# A nanobody against a BolA family transcriptional regulator

The target, a BolA family transcriptional regulator: MSETRIAAIRQRLTDALEPSYLEVIDESHLHVGHPGAKDGKGHFRVVISSKQFKGLRPIAQHRLVYDAVADLLETDVHALSIEVR

The starting nanobody: QVQLQESGGGLVQPGGSLRLSCAASGFISRHSILSWVRQAPGEGREWVSFIVVSIGKKYYADSVKGRFTIARDNVKNTLYLLMDSLKSDDTAVYYCAKGKRGSFYLPEDYWGQGTQVTVSS

The site is largely helical. Target I59, Y66 and L73 offer nonpolar surface, set among H62, the basic R63 and the acidic D67, D71 and E74. The starting nanobody meets it with CDR1, CDR2 and framework residues such as W47.

All structures and outcomes here are computed, and none has been measured. Numbering runs sequentially along each chain, and residues belong to the nanobody unless marked as the target's. Each variant is made from, and compared with, the current lead, meaning the best design so far.

## CDR3 beside target R63 and D67

G102L is predicted to boost binding greatly, and this variant becomes the current lead. G102 only grazes target R63 and D67, and leucine makes no lasting contact, so the contacts do not explain the gain. Replacing a flexible glycine may restrict the loop to more useful shapes.

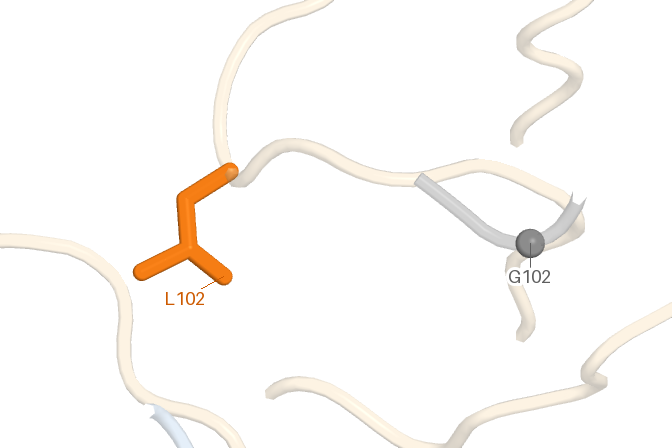
G102L, with the old binder laid onto the new pose, the old residue gray and the new orange; target residues, blue in close-ups, are too distant to be drawn. Throughout, dashed lines are the polar contacts of just the one model drawn; the text counts only contacts that most of the models share.

G99S/D109Y is predicted to bind worse and is set aside. The backbone hydrogen bond from G99 to target R63 gives way to glancing contacts, while Y109, unlike the aspartate, rests against target R63 and hydrogen-bonds to target D67. R30 also gains a salt bridge to target E74. The new contacts apparently fail to offset the cost of one or both changes.

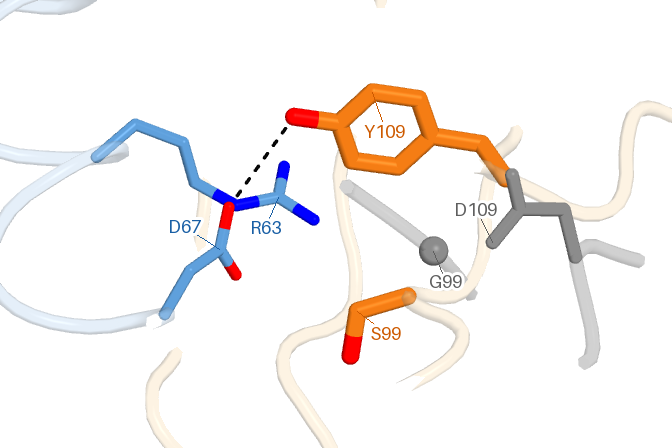
G99S/D109Y with target R63 and D67.

## The aromatic residues of CDR2

Y59H/K100Y is predicted to destabilize the complex severely. In the current lead, Y59 lies against target I59 and hydrogen-bonds to target H62, while K100 meets target D67. The variant cannot be placed reliably. Histidine's shorter reach, the loss of a positive charge beside an acid, or both could be responsible.

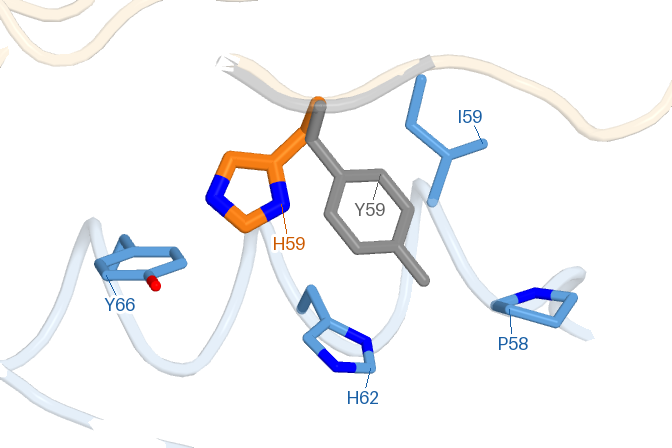
Y59H laid onto the earlier pose, with target P58, I59, H62 and Y66.

On its own, F50H is predicted to diminish binding sharply, and no dependable binding mode emerges. F50 sits among target I59, H62, R63 and Y66. A smaller, more polar ring probably fills this central space poorly and costs more to remove from water.

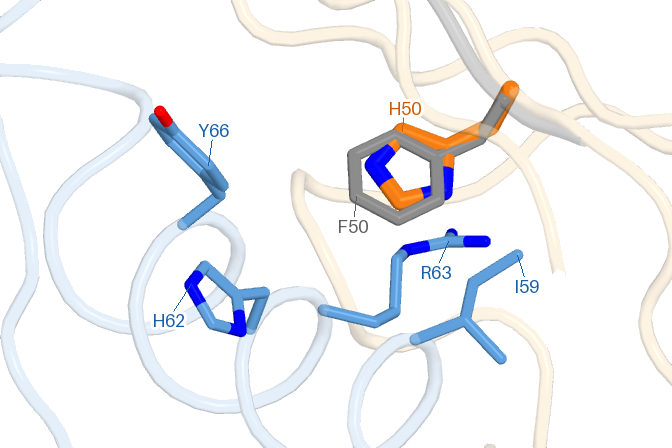
F50H laid onto the earlier pose, with target I59, H62, R63 and Y66.

## CDR1 and CDR2 along the target helix

H31Y leaves predicted binding about the same and is not kept. Histidine touches target A70 and D71 and hydrogen-bonds to target E74. Tyrosine retains only the contact with target D71, but R30 gains a salt bridge to target E74, which may compensate.

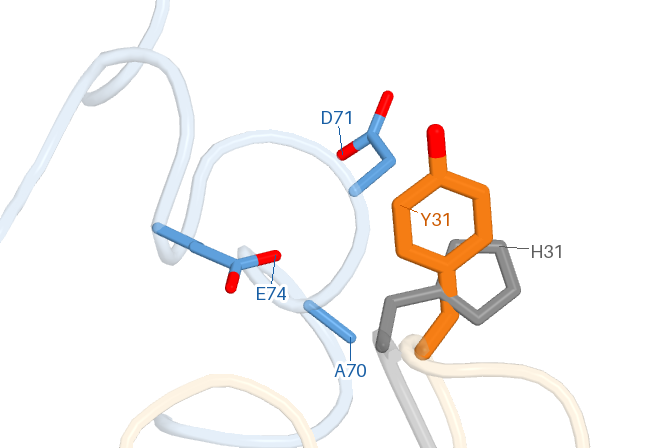
H31Y with target A70, D71 and E74.

With I33E/V52A, the nanobody is predicted to bind far worse, and its placement becomes uncertain. I33 and V52 both lean on target Y66, and I33 also meets target R63 and D67. Glutamate would bring negative charge near that aspartate, while alanine would cover less of the aromatic ring. Either could be costly.

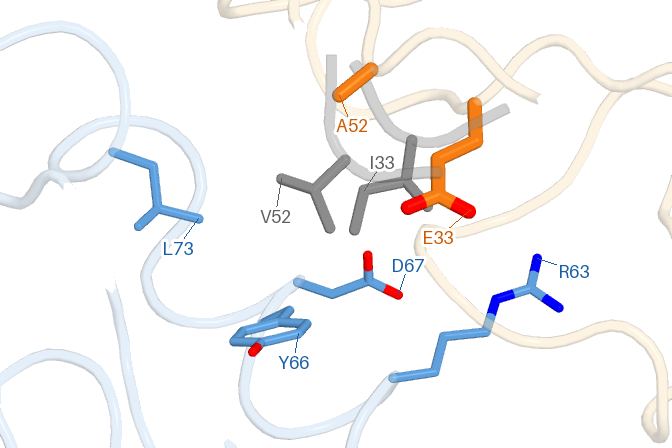
I33E/V52A with target R63, Y66, D67 and L73.

## CDR3 and the edge of CDR2

G99S/F104S is predicted to stabilize the complex, and both changes are carried forward. The contacts offer no clear reason: position 99 again loses its backbone hydrogen bond to target R63, H31 leaves target A70, and neither residue at 104 engages the target steadily. Serine may suit an exposed loop position better than phenylalanine. Since G99S appears in both this gain and the earlier loss, the accompanying change seems to decide the outcome.

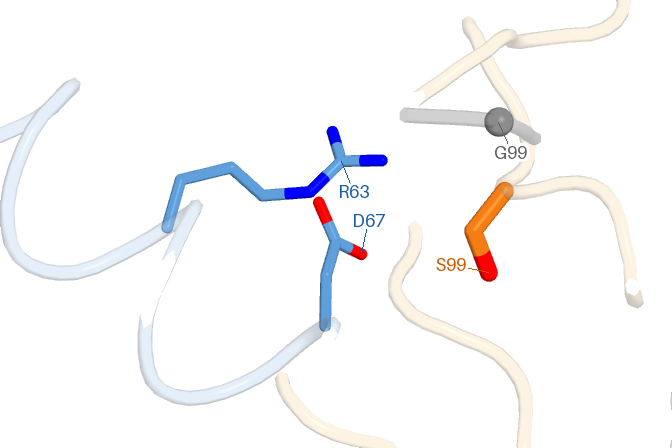
G99S with target R63 and D67.

K57V/P107S is predicted to boost binding, giving a new current lead. Valine keeps lysine's contact with target Y66, using a compact, uncharged side chain. Position 107 has no steady contact before or after, but its neighbor L106 now settles against target R63 and L64, perhaps because removing proline lets the loop adjust. Elsewhere H31 regains target A70, while S54 loosens from target L73 and I55 from target H78. The credit cannot be divided between the changes.

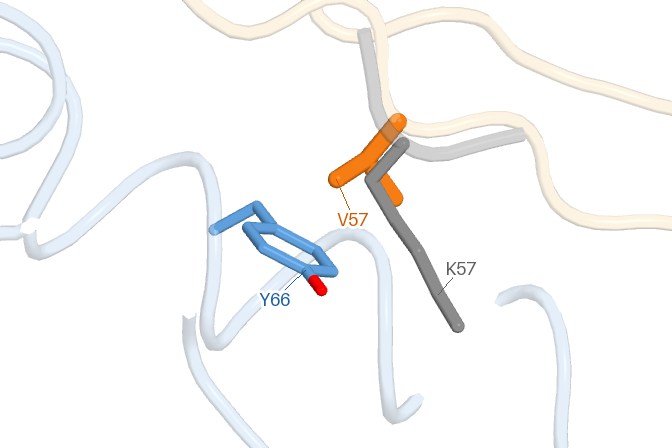
K57V with target Y66.

I33V/L106E is predicted to diminish binding steeply, leaving no trustworthy arrangement of the pair. Valine trims a side chain that spans target R63, Y66 and D67. Glutamate puts a charge where leucine lies against target A60, R63 and L64. Both plausibly weaken nonpolar packing, despite the arginine nearby.

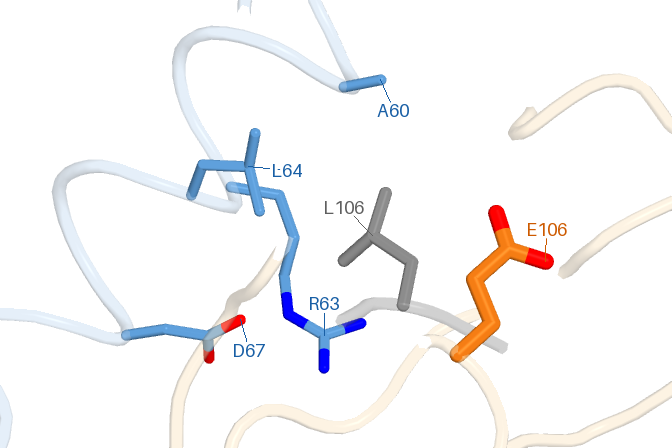
L106E laid onto the earlier pose, with target A60, R63, L64 and D67.

## The polar contacts of CDR1

R30Y/S35D is predicted to destabilize the complex greatly. Tyrosine still touches target E74 but cannot form arginine's salt bridge. At 35, a hydrogen bond to target R63 becomes a salt bridge, and H31 gains a hydrogen bond to target E74, yet L106 loses its packing against target R63 and L64. A new ion pair may not repay the loss of another together with the disturbed packing.

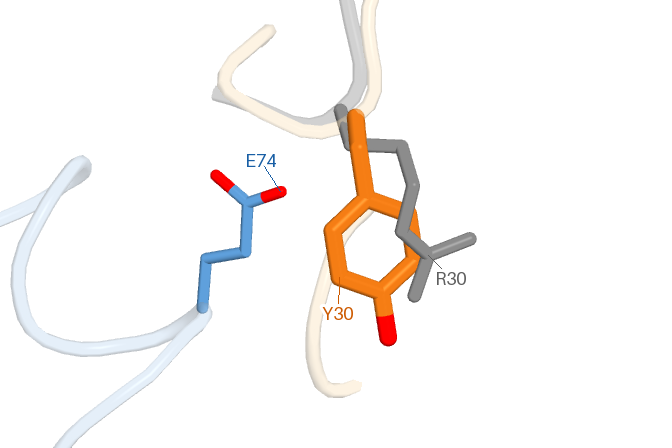
R30Y with target E74.

## Around target Y66 and H62

The I33A/V52W variant is predicted to bind far worse and has no well-defined position on the target. Alanine removes most of the side chain that meets target R63, Y66 and D67, while tryptophan may crowd target Y66 where valine fits. Bulk added at one position does not appear to replace bulk removed at the other.

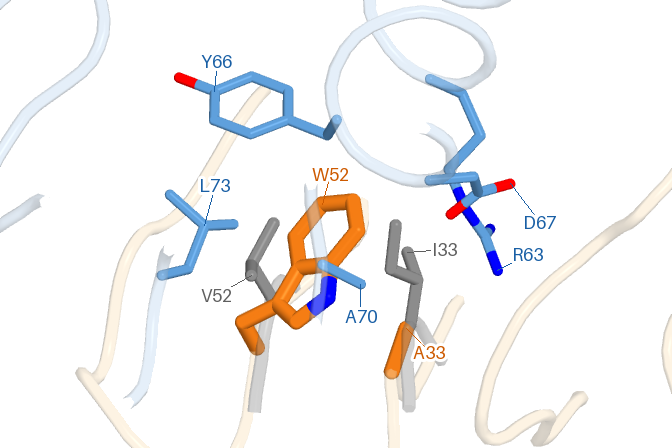
I33A/V52W with target R63, Y66, D67, A70 and L73.

The single change Y59W is predicted to diminish binding drastically, and the modelled complex is unreliable. Tyrosine fits against target I59 and H62, where the larger indole may lack room. Aromatic character alone seems insufficient.

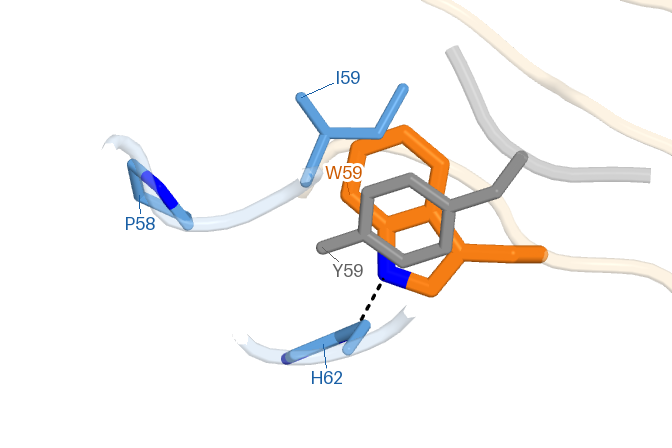
Y59W with target P58, I59 and H62.

V52Y/S54V is predicted to destabilize the complex severely, with no settled orientation. V52 rests on target Y66, whereas S54 only brushes target L73 and E74. Crowding by a large ring at 52 would fit both this result and the V52W variant, although neither isolates that position.

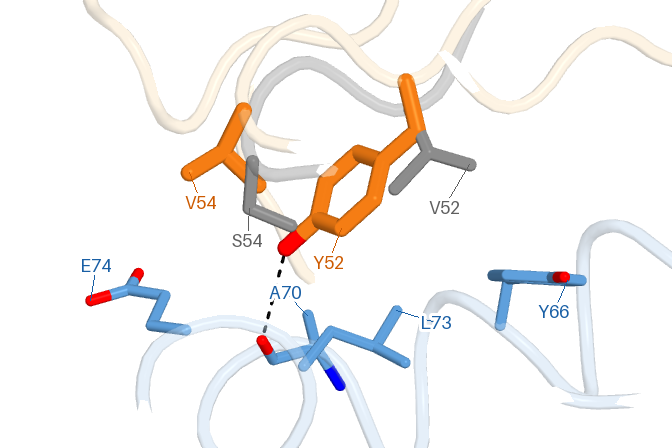
V52Y/S54V with target Y66, A70, L73 and E74.

## The partners of target E74 and R63

Carrying R30D/S103P, the nanobody is predicted to bind much worse. The salt bridge to target E74 is replaced by a close approach of like charges, and position 103 loses its faint contact with target D67. The binder shifts, and L106 comes away from target R63 and L64. Repulsion is a likely contributor, though proline may also reshape CDR3.

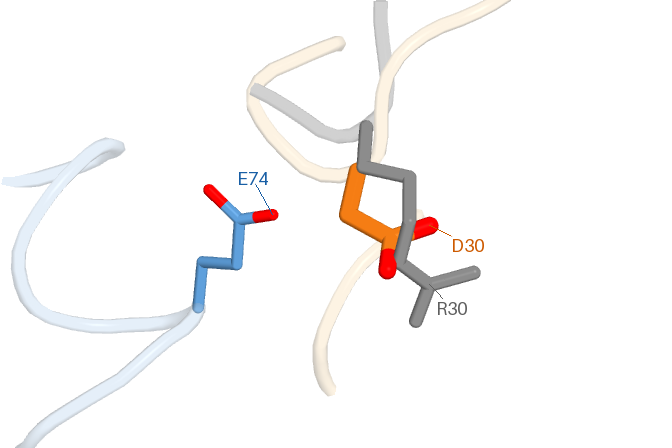
R30D with target E74.

S99Y/L106N is predicted to diminish binding greatly. Tyrosine meets target D67 more fully than serine does, and H31 gains packing and a hydrogen bond with target E74. However, asparagine gives up leucine's contacts with target A60, R63 and L64, and S35 loses its hydrogen bond to target R63. The losses around the arginine probably outweigh the gains.

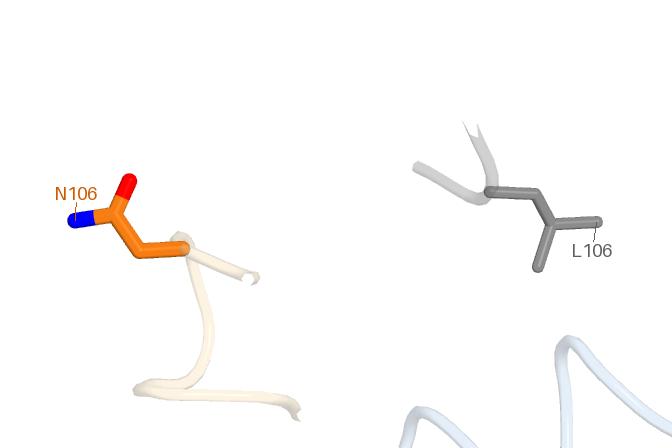
L106N, with the old binder laid onto the new pose and no target residue near enough to be drawn.

S35A/D109I is predicted to destabilize the complex heavily, leaving its geometry in doubt. In the current lead, target R63 has a hydrogen bond with S35 and a salt bridge with D109. Nonpolar replacements can supply neither, which may leave its charge poorly satisfied.

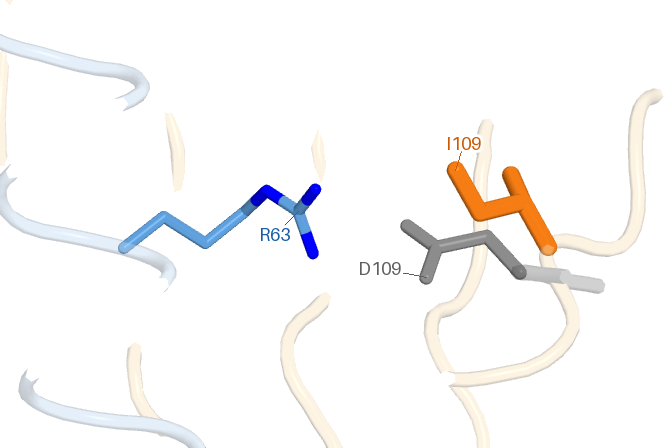
D109I with target R63.

With S35E alone, the nanobody is predicted to bind far worse and cannot be positioned with confidence. Glutamate could in principle pair with target R63, but it is probably too long for the space from which serine makes its hydrogen bond, or too costly to bury.

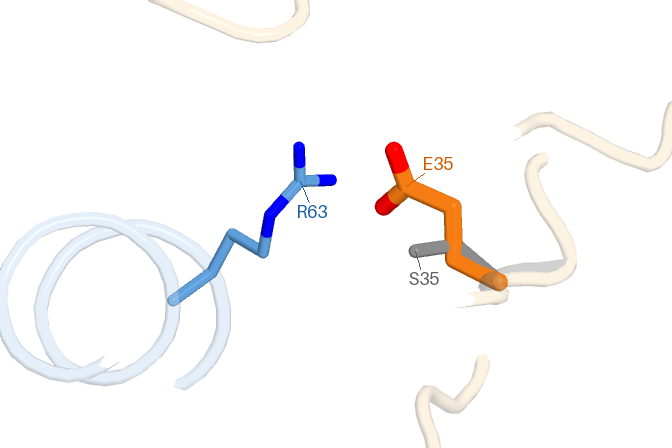
S35E laid onto the earlier pose, with target R63.

## The interface as a whole

The best design carries K57V/G99S/G102L/F104S/P107S and is predicted to bind far better than the start.

Its sequence: QVQLQESGGGLVQPGGSLRLSCAASGFISRHSILSWVRQAPGEGREWVSFIVVSIGVKYYADSVKGRFTIARDNVKNTLYLLMDSLKSDDTAVYYCAKSKRLSSYLSEDYWGQGTQVTVSS

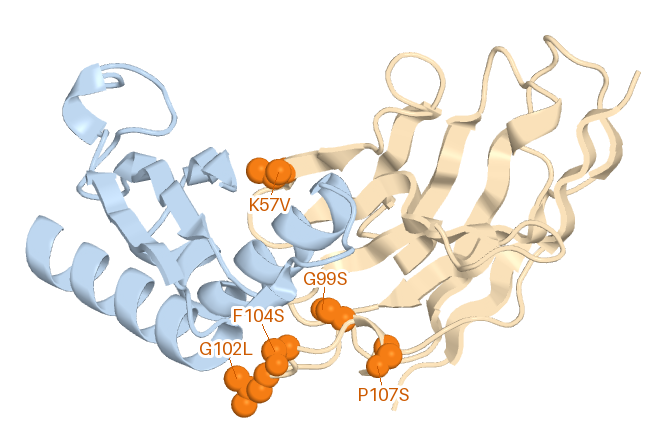
The whole final complex, with the target pale blue, the binder pale orange and the side chains that differ from the start as orange spheres.

The predictions favor closely fitted nonpolar and aromatic side chains over the target's helical face: F50 and Y59 against target I59 and H62, compact I33, V52 and V57 around target Y66, and L106 beside target A60 and L64. They also favor specific polar partners, namely a small S35 and an acidic D109 for target R63, and a basic R30 for target E74. Single changes support the preferences at 35, 50 and 59, while the others are inferred from paired changes.

Position 31 tolerates tyrosine, and CDR3 positions without steady contacts, notably 102, can still improve predicted binding. The predictions disfavor histidine at 50, tryptophan at 59 and glutamate at 35. With less certainty, they also weigh against large rings at 52, smaller or charged residues at 33, polar residues at 106 and an acid facing target E74.